Designing a nanobody against a Myxococcota glutathione S-transferase

The target was a glutathione S-transferase from Myxococcota.

Target sequence: MSLVFYYAPMSTAVTVSWALEELGIPYEKVEIDLKARDQDKRGYRALNPNGKVPLLVHDGVPIFESAAIMMHLGETFGVERDLFPPPGLERAGAFKWLVWTNVSLGGAVARFLHNTSAQVPEERRSAKEGEVARADVETHLGILEAELADKRFLVGGTFSLADLHLASFVRFITIVGFATERWPNLHAWLERCTSRPAHTRSRAA

Starting nanobody, numbered sequentially along the chain rather than by an antibody scheme: QVQLQESGGGLVQAGGSLRLSCAASGSLFDANRAGWYRQAPGKQREFVAISKNGKINYAGSVKGRFTISRDNAKNTVYLQMNSLEPEDTAVYYCNVKWGEELYWGQGTQVTVSA

Every effect comes from comparing predicted interfaces, so structures and outcomes alike were computed, not measured.

1. The first variant made two replacements in the nanobody's CDR3, E100->D and L102->P. E100 had formed a salt bridge with the target's R196, and L102 had rested against the target's R81. The result was a large predicted loss against the starting design. The nanobody could no longer be placed reliably, leaving no new contacts to interpret. Aspartate has a shorter reach than glutamate and proline restricts the backbone, so either could have been responsible.

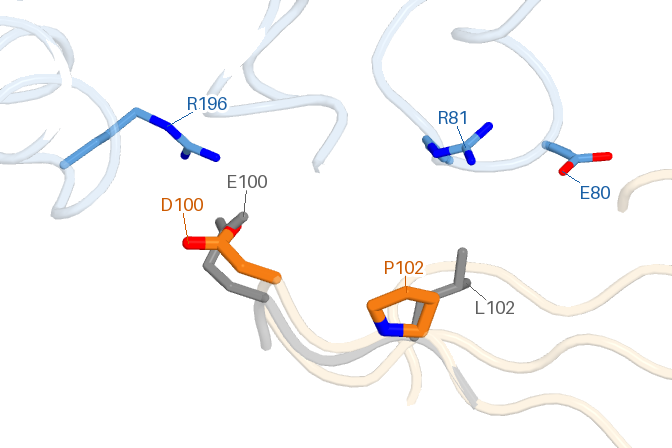
E100->D and L102->P laid onto the earlier design's pose near target E80, R81 and R196, with old side chains gray, new ones orange and target residues blue. These views use one predicted model apiece and draw its polar contacts as dashes; a bond that most other predictions lack is treated as absent in the text.

2. Next came R33->Y in CDR1, K55->E in CDR2 and E101->R in CDR3. R33 had lain against target D82, forming a salt bridge with it and a hydrogen bond to the backbone of target V79. K55 had paired with target E90, while E101 had no lasting partner. This variant ranked far lower, with no dependable binding position. A glutamate facing E90 may have been repelled, although the three effects could not be separated.

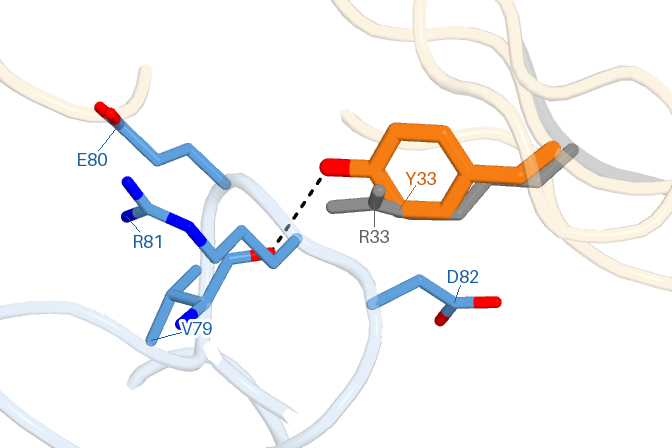
R33->Y beside target V79, E80, R81 and D82.

3. K97->I was combined with E100->D in CDR3. K97 had leaned on target D82 and paired with its charge, as E100 had paired with target R196. Together the replacements were predicted to destabilize the complex severely, and its arrangement became uncertain. Isoleucine cannot form a salt bridge, so one charge pair was necessarily lost while the other may have been stretched.

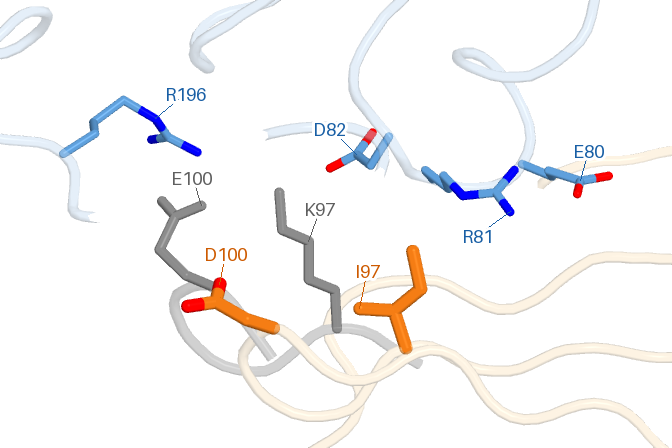
K97->I and E100->D with target E80, R81, D82 and R196.

4. K52->E and K55->E reversed two charges in CDR2. K52 had touched three target residues: D82 through a salt bridge, G156 through a backbone hydrogen bond, and T158 through both packing and a hydrogen bond. K55 had bridged to target E90. A large predicted loss followed, with no trustworthy pose. The likely cause was that acids now stood where the target's own acids had found positive partners.

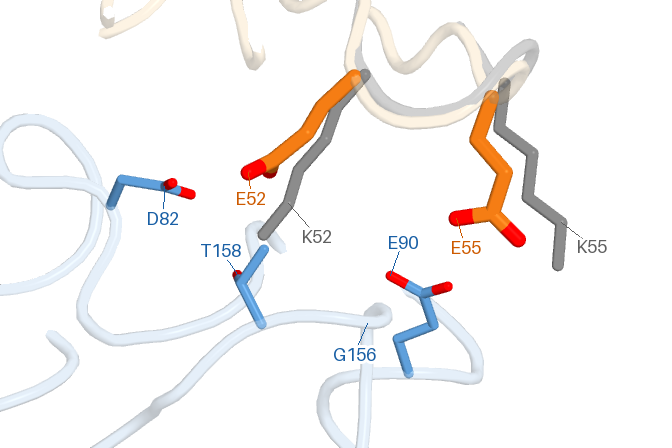
K52->E and K55->E laid onto the earlier design's pose, with target D82, E90, G156 and T158.

5. The single replacement N53->I changed a CDR2 residue that had only grazed target G156. It ranked lower than the incumbent, still the starting design. I53 found no steady contact, and neighbouring K52 stopped packing against target T158. Isoleucine branches close to the backbone, which may have nudged this part of the loop out of place.

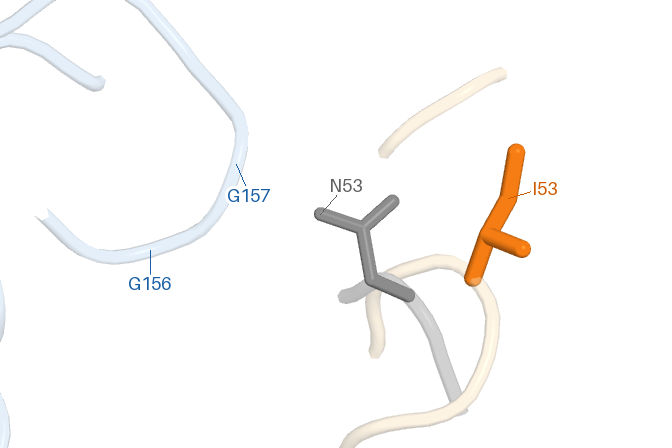
N53->I near target G156 and G157.

6. K52->R kept the positive charge on the CDR2 residue that had linked target D82, G156 and T158. The outcome was a predicted loss. Arginine formed salt bridges with both D82 and E90 on the target, but gave up the contacts with G156 and T158. The smaller tip of lysine apparently suited that target loop, and an extra charge pair did not compensate.

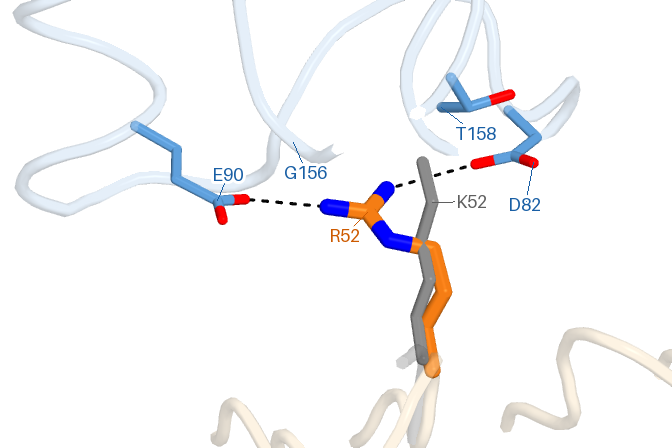
K52->R among target D82, E90, G156 and T158.

7. One replacement went into each CDR: F29->S, N53->L and W98->F. Neither F29 nor W98 had touched the target consistently, and N53 had just brushed its G156. The variant ranked higher and became the incumbent, carrying all three forward. L53 now packed against target G157, while S29 and F98 still lacked steady contacts. Leucine may have fitted where the differently branched isoleucine had not, but it was never tried alone and cannot take sole credit.

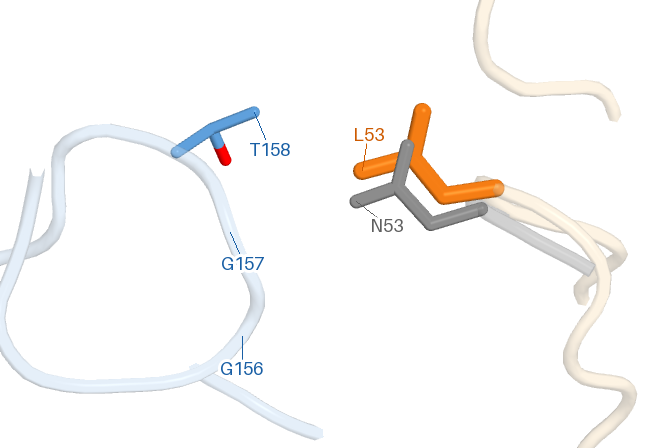
N53->L beside target G156, G157 and T158.

8. K97->H altered only the CDR3 lysine that had packed and paired with target D82. It was predicted to destabilize the complex greatly, and no reliable pose emerged. Histidine is shorter and mostly uncharged at neutral pH, so it probably could not stand in for the salt bridge.

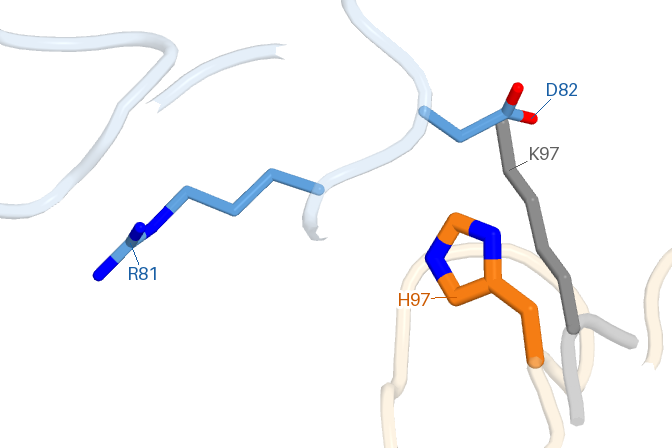
K97->H next to target R81 and D82.

9. R33->H, I50->W and K97->H were tried together. R33 had held target V79 and D82, I50 in CDR2 had sat against target P86, and K97 had paired with D82. The variant ranked far below the incumbent and could not be positioned with confidence. K97->H had done similar damage alone, so this said little about histidine at 33 or a bulky tryptophan at 50.

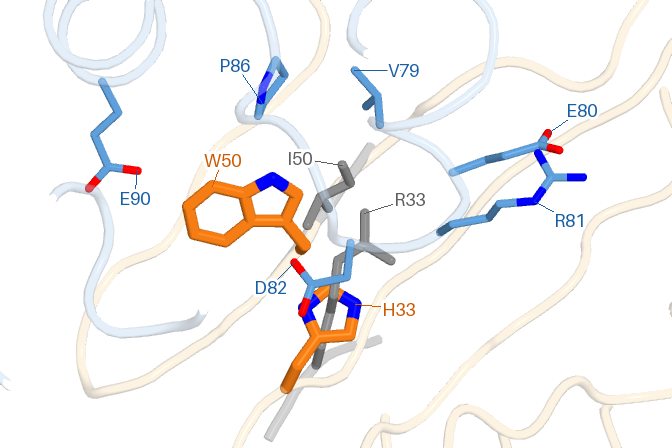
R33->H and I50->W with target V79, E80, R81, D82, P86 and E90.

10. R33->P put proline into CDR1, where arginine had supplied packing and a salt bridge to target D82, plus a hydrogen bond to the backbone of target V79. This brought a predicted gain, and P33 joined the incumbent. Proline kept only the packing against D82, and the nanobody's K52 also lost its hydrogen bond to target G156. The contacts therefore did not explain the result. Proline may have steadied the loop, or relieved crowding among the positive side chains around D82.

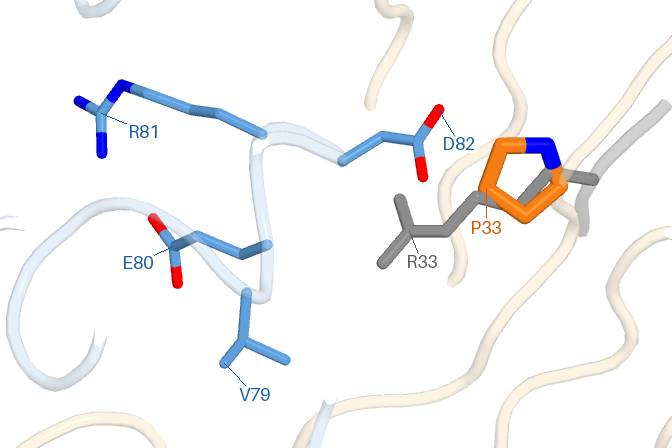
R33->P beside target V79, E80, R81 and D82.

11. K97->H returned, this time with L102->Q. These CDR3 positions had contacted target D82 and R81, respectively. The predicted loss was large. H97 lay against R81 and D82 and hydrogen-bonded to the backbone of target E80, but made no salt bridge. Q102 only skimmed E80 and R81, and the nanobody's N95 lost its own bond to the E80 backbone. Histidine could evidently reach the target, which suggested that the missing charge mattered, perhaps along with looser packing at 102.

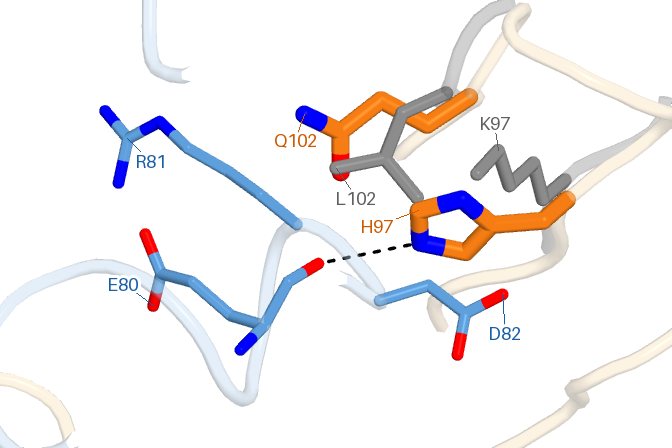
K97->H and L102->Q with target E80, R81 and D82.

12. L53->Y and N57->F introduced two aromatic rings into CDR2, where L53 had touched target G157 and N57 had touched target P86. The pair was predicted to stabilize the complex, and both entered the incumbent. Y53 settled against target T158, while F57 kept P86 and also reached target E90. Broad rings probably covered more of this surface, and aromatics often pack well against proline, though this variant did not separate their contributions.

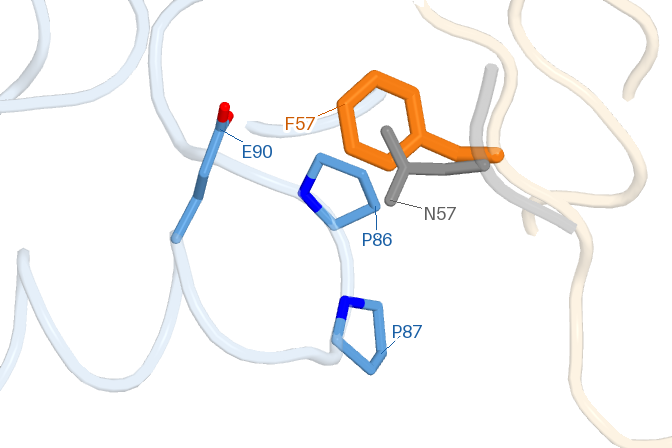
N57->F near target P86, P87 and E90.

13. K55->H in CDR2 accompanied N95->L and L102->A in CDR3. In the incumbent, K55 had bridged to target E90 and hydrogen-bonded to the backbone of target G156. N95 had bonded to the backbone of target E80, and L102 had covered target R81. The variant ranked much lower, with its placement unresolved. Each replacement removed something plausibly useful: a charge, a hydrogen-bonding amide or nonpolar bulk.

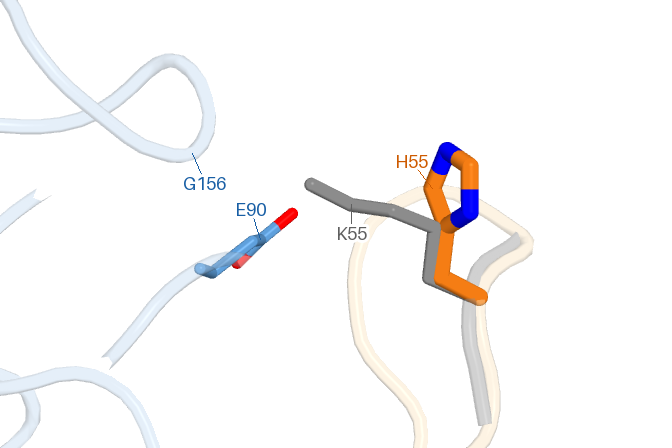
K55->H laid onto the earlier design's pose, near target E90 and G156.

14. P33->R and F57->N restored two starting residues. P33 had rested on target D82, and F57 on target P86 and E90. The outcome was a large predicted loss. R33 recovered its salt bridge to D82 and its bond to target V79, and the nanobody's K52 regained its bond to target G156, while N57 touched only P86. The added polar contacts apparently counted for less than the proline, the aromatic ring or both.

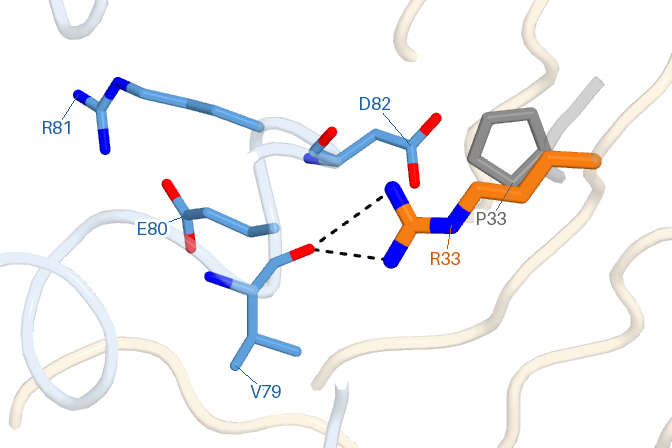
P33->R with target V79, E80, R81 and D82.

15. F57->Q, N95->Q and L102->I came next. On the target, F57 had contacted P86 and E90, N95 the backbone of E80, and L102 R81. The set was predicted to destabilize the complex markedly. Q95 and I102 preserved their predecessors' contacts, but Q57 kept only P86, and the nanobody's framework F47 slipped off target P87. Thinner packing around the two prolines was a plausible cause, although altered shapes in CDR3 may have contributed.

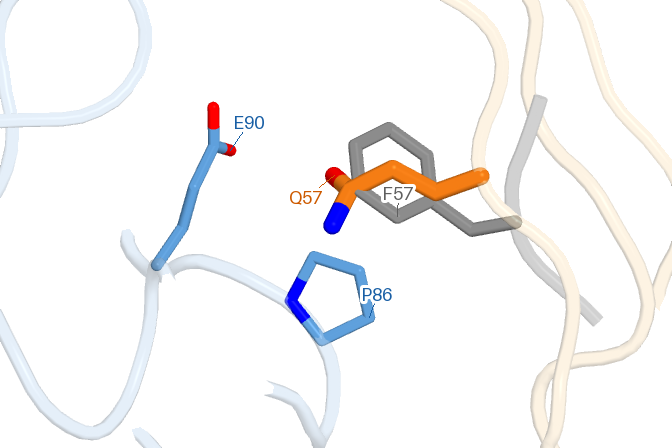
F57->Q beside target P86 and E90.

16. I50->T, N95->S and L102->Y changed residues that had met the target at P86, the E80 backbone and R81, respectively. This variant ranked far lower and yielded no convincing pose. Threonine offers less nonpolar surface, serine has less reach and tyrosine needs more room, and any of these might have spoiled the fit.

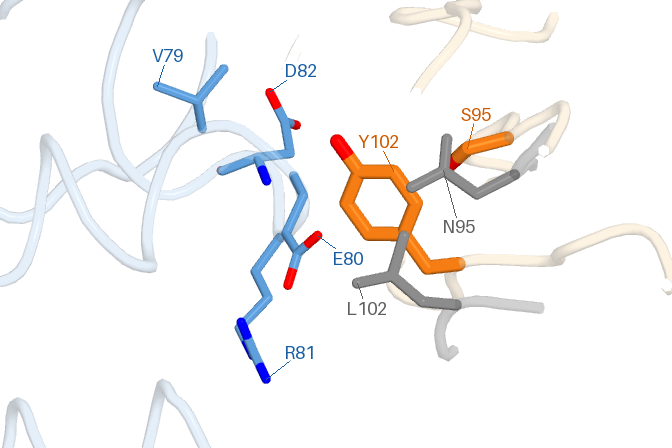
L102->Y and N95->S near target V79, E80, R81 and D82.

17. P33->R was combined with K55->E and E100->D. P33 had touched target D82, K55 had held target E90 and G156, and E100 had paired with target R196. A large predicted loss resulted, and the binding position was again uncertain. Repulsion between E55 and target E90 was plausible, but all three replacements had appeared in earlier low-ranking combinations, so none could be singled out.

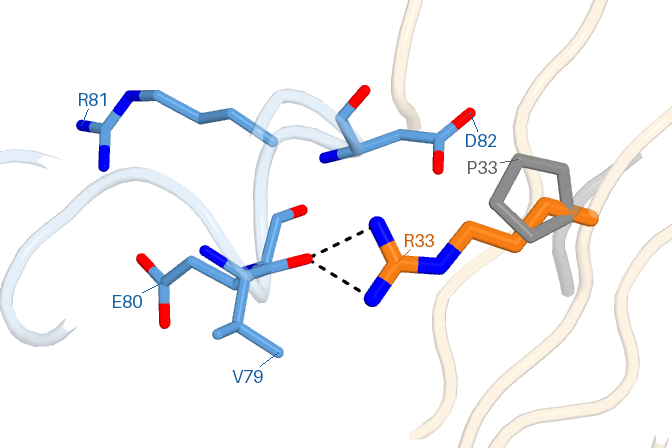
P33->R shown against target V79, E80, R81 and D82.

The best design was variant 12, which carried F29->S, R33->P, N53->Y, N57->F and W98->F relative to the start. It ranked far higher than the starting nanobody, and its interface was predicted with confidence.

Final sequence: QVQLQESGGGLVQAGGSLRLSCAASGSLSDANPAGWYRQAPGKQREFVAISKYGKIFYAGSVKGRFTISRDNAKNTVYLQMNSLEPEDTAVYYCNVKFGEELYWGQGTQVTVSA

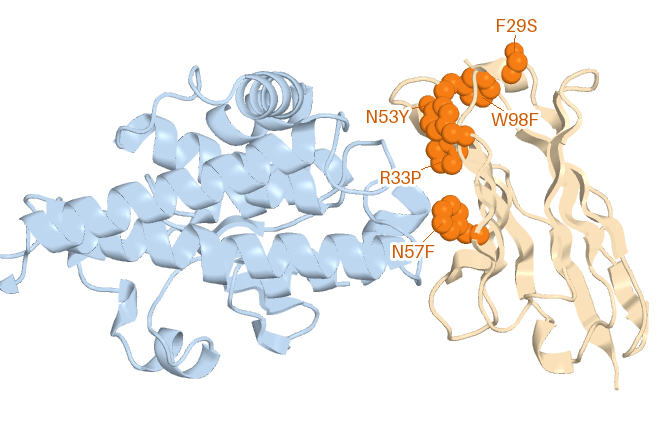
The whole final complex, with the target pale blue, the nanobody pale orange and side chains that differ from the start as orange spheres.

The predictions favored a binder that met this target's charges with lysines at 52 and 97 for D82, lysine at 55 for E90, and glutamate at 100 for R196. The evidence was most direct at 52 and 97, where single replacements ranked lower. They also favored proline over arginine at 33, and the aromatic pair Y53 and F57 against target T158, P86 and E90. The binder's I50 and L102 supplied nonpolar packing on target P86 and R81, and N95 bonded to the backbone of target E80. Its framework residues Y37, R45 and W104 surrounded E80, and F47 covered P86 and P87, though these four were never varied.

The replacements to avoid, on these predictions, were histidine at 97, arginine at 52 and isoleucine at 53. Combinations that put acids at 52 or 55, shortened E100, or altered I50, N95 or L102 also ranked far lower. Well-placed lysines with close packing around them appeared to serve better than simply adding salt bridges.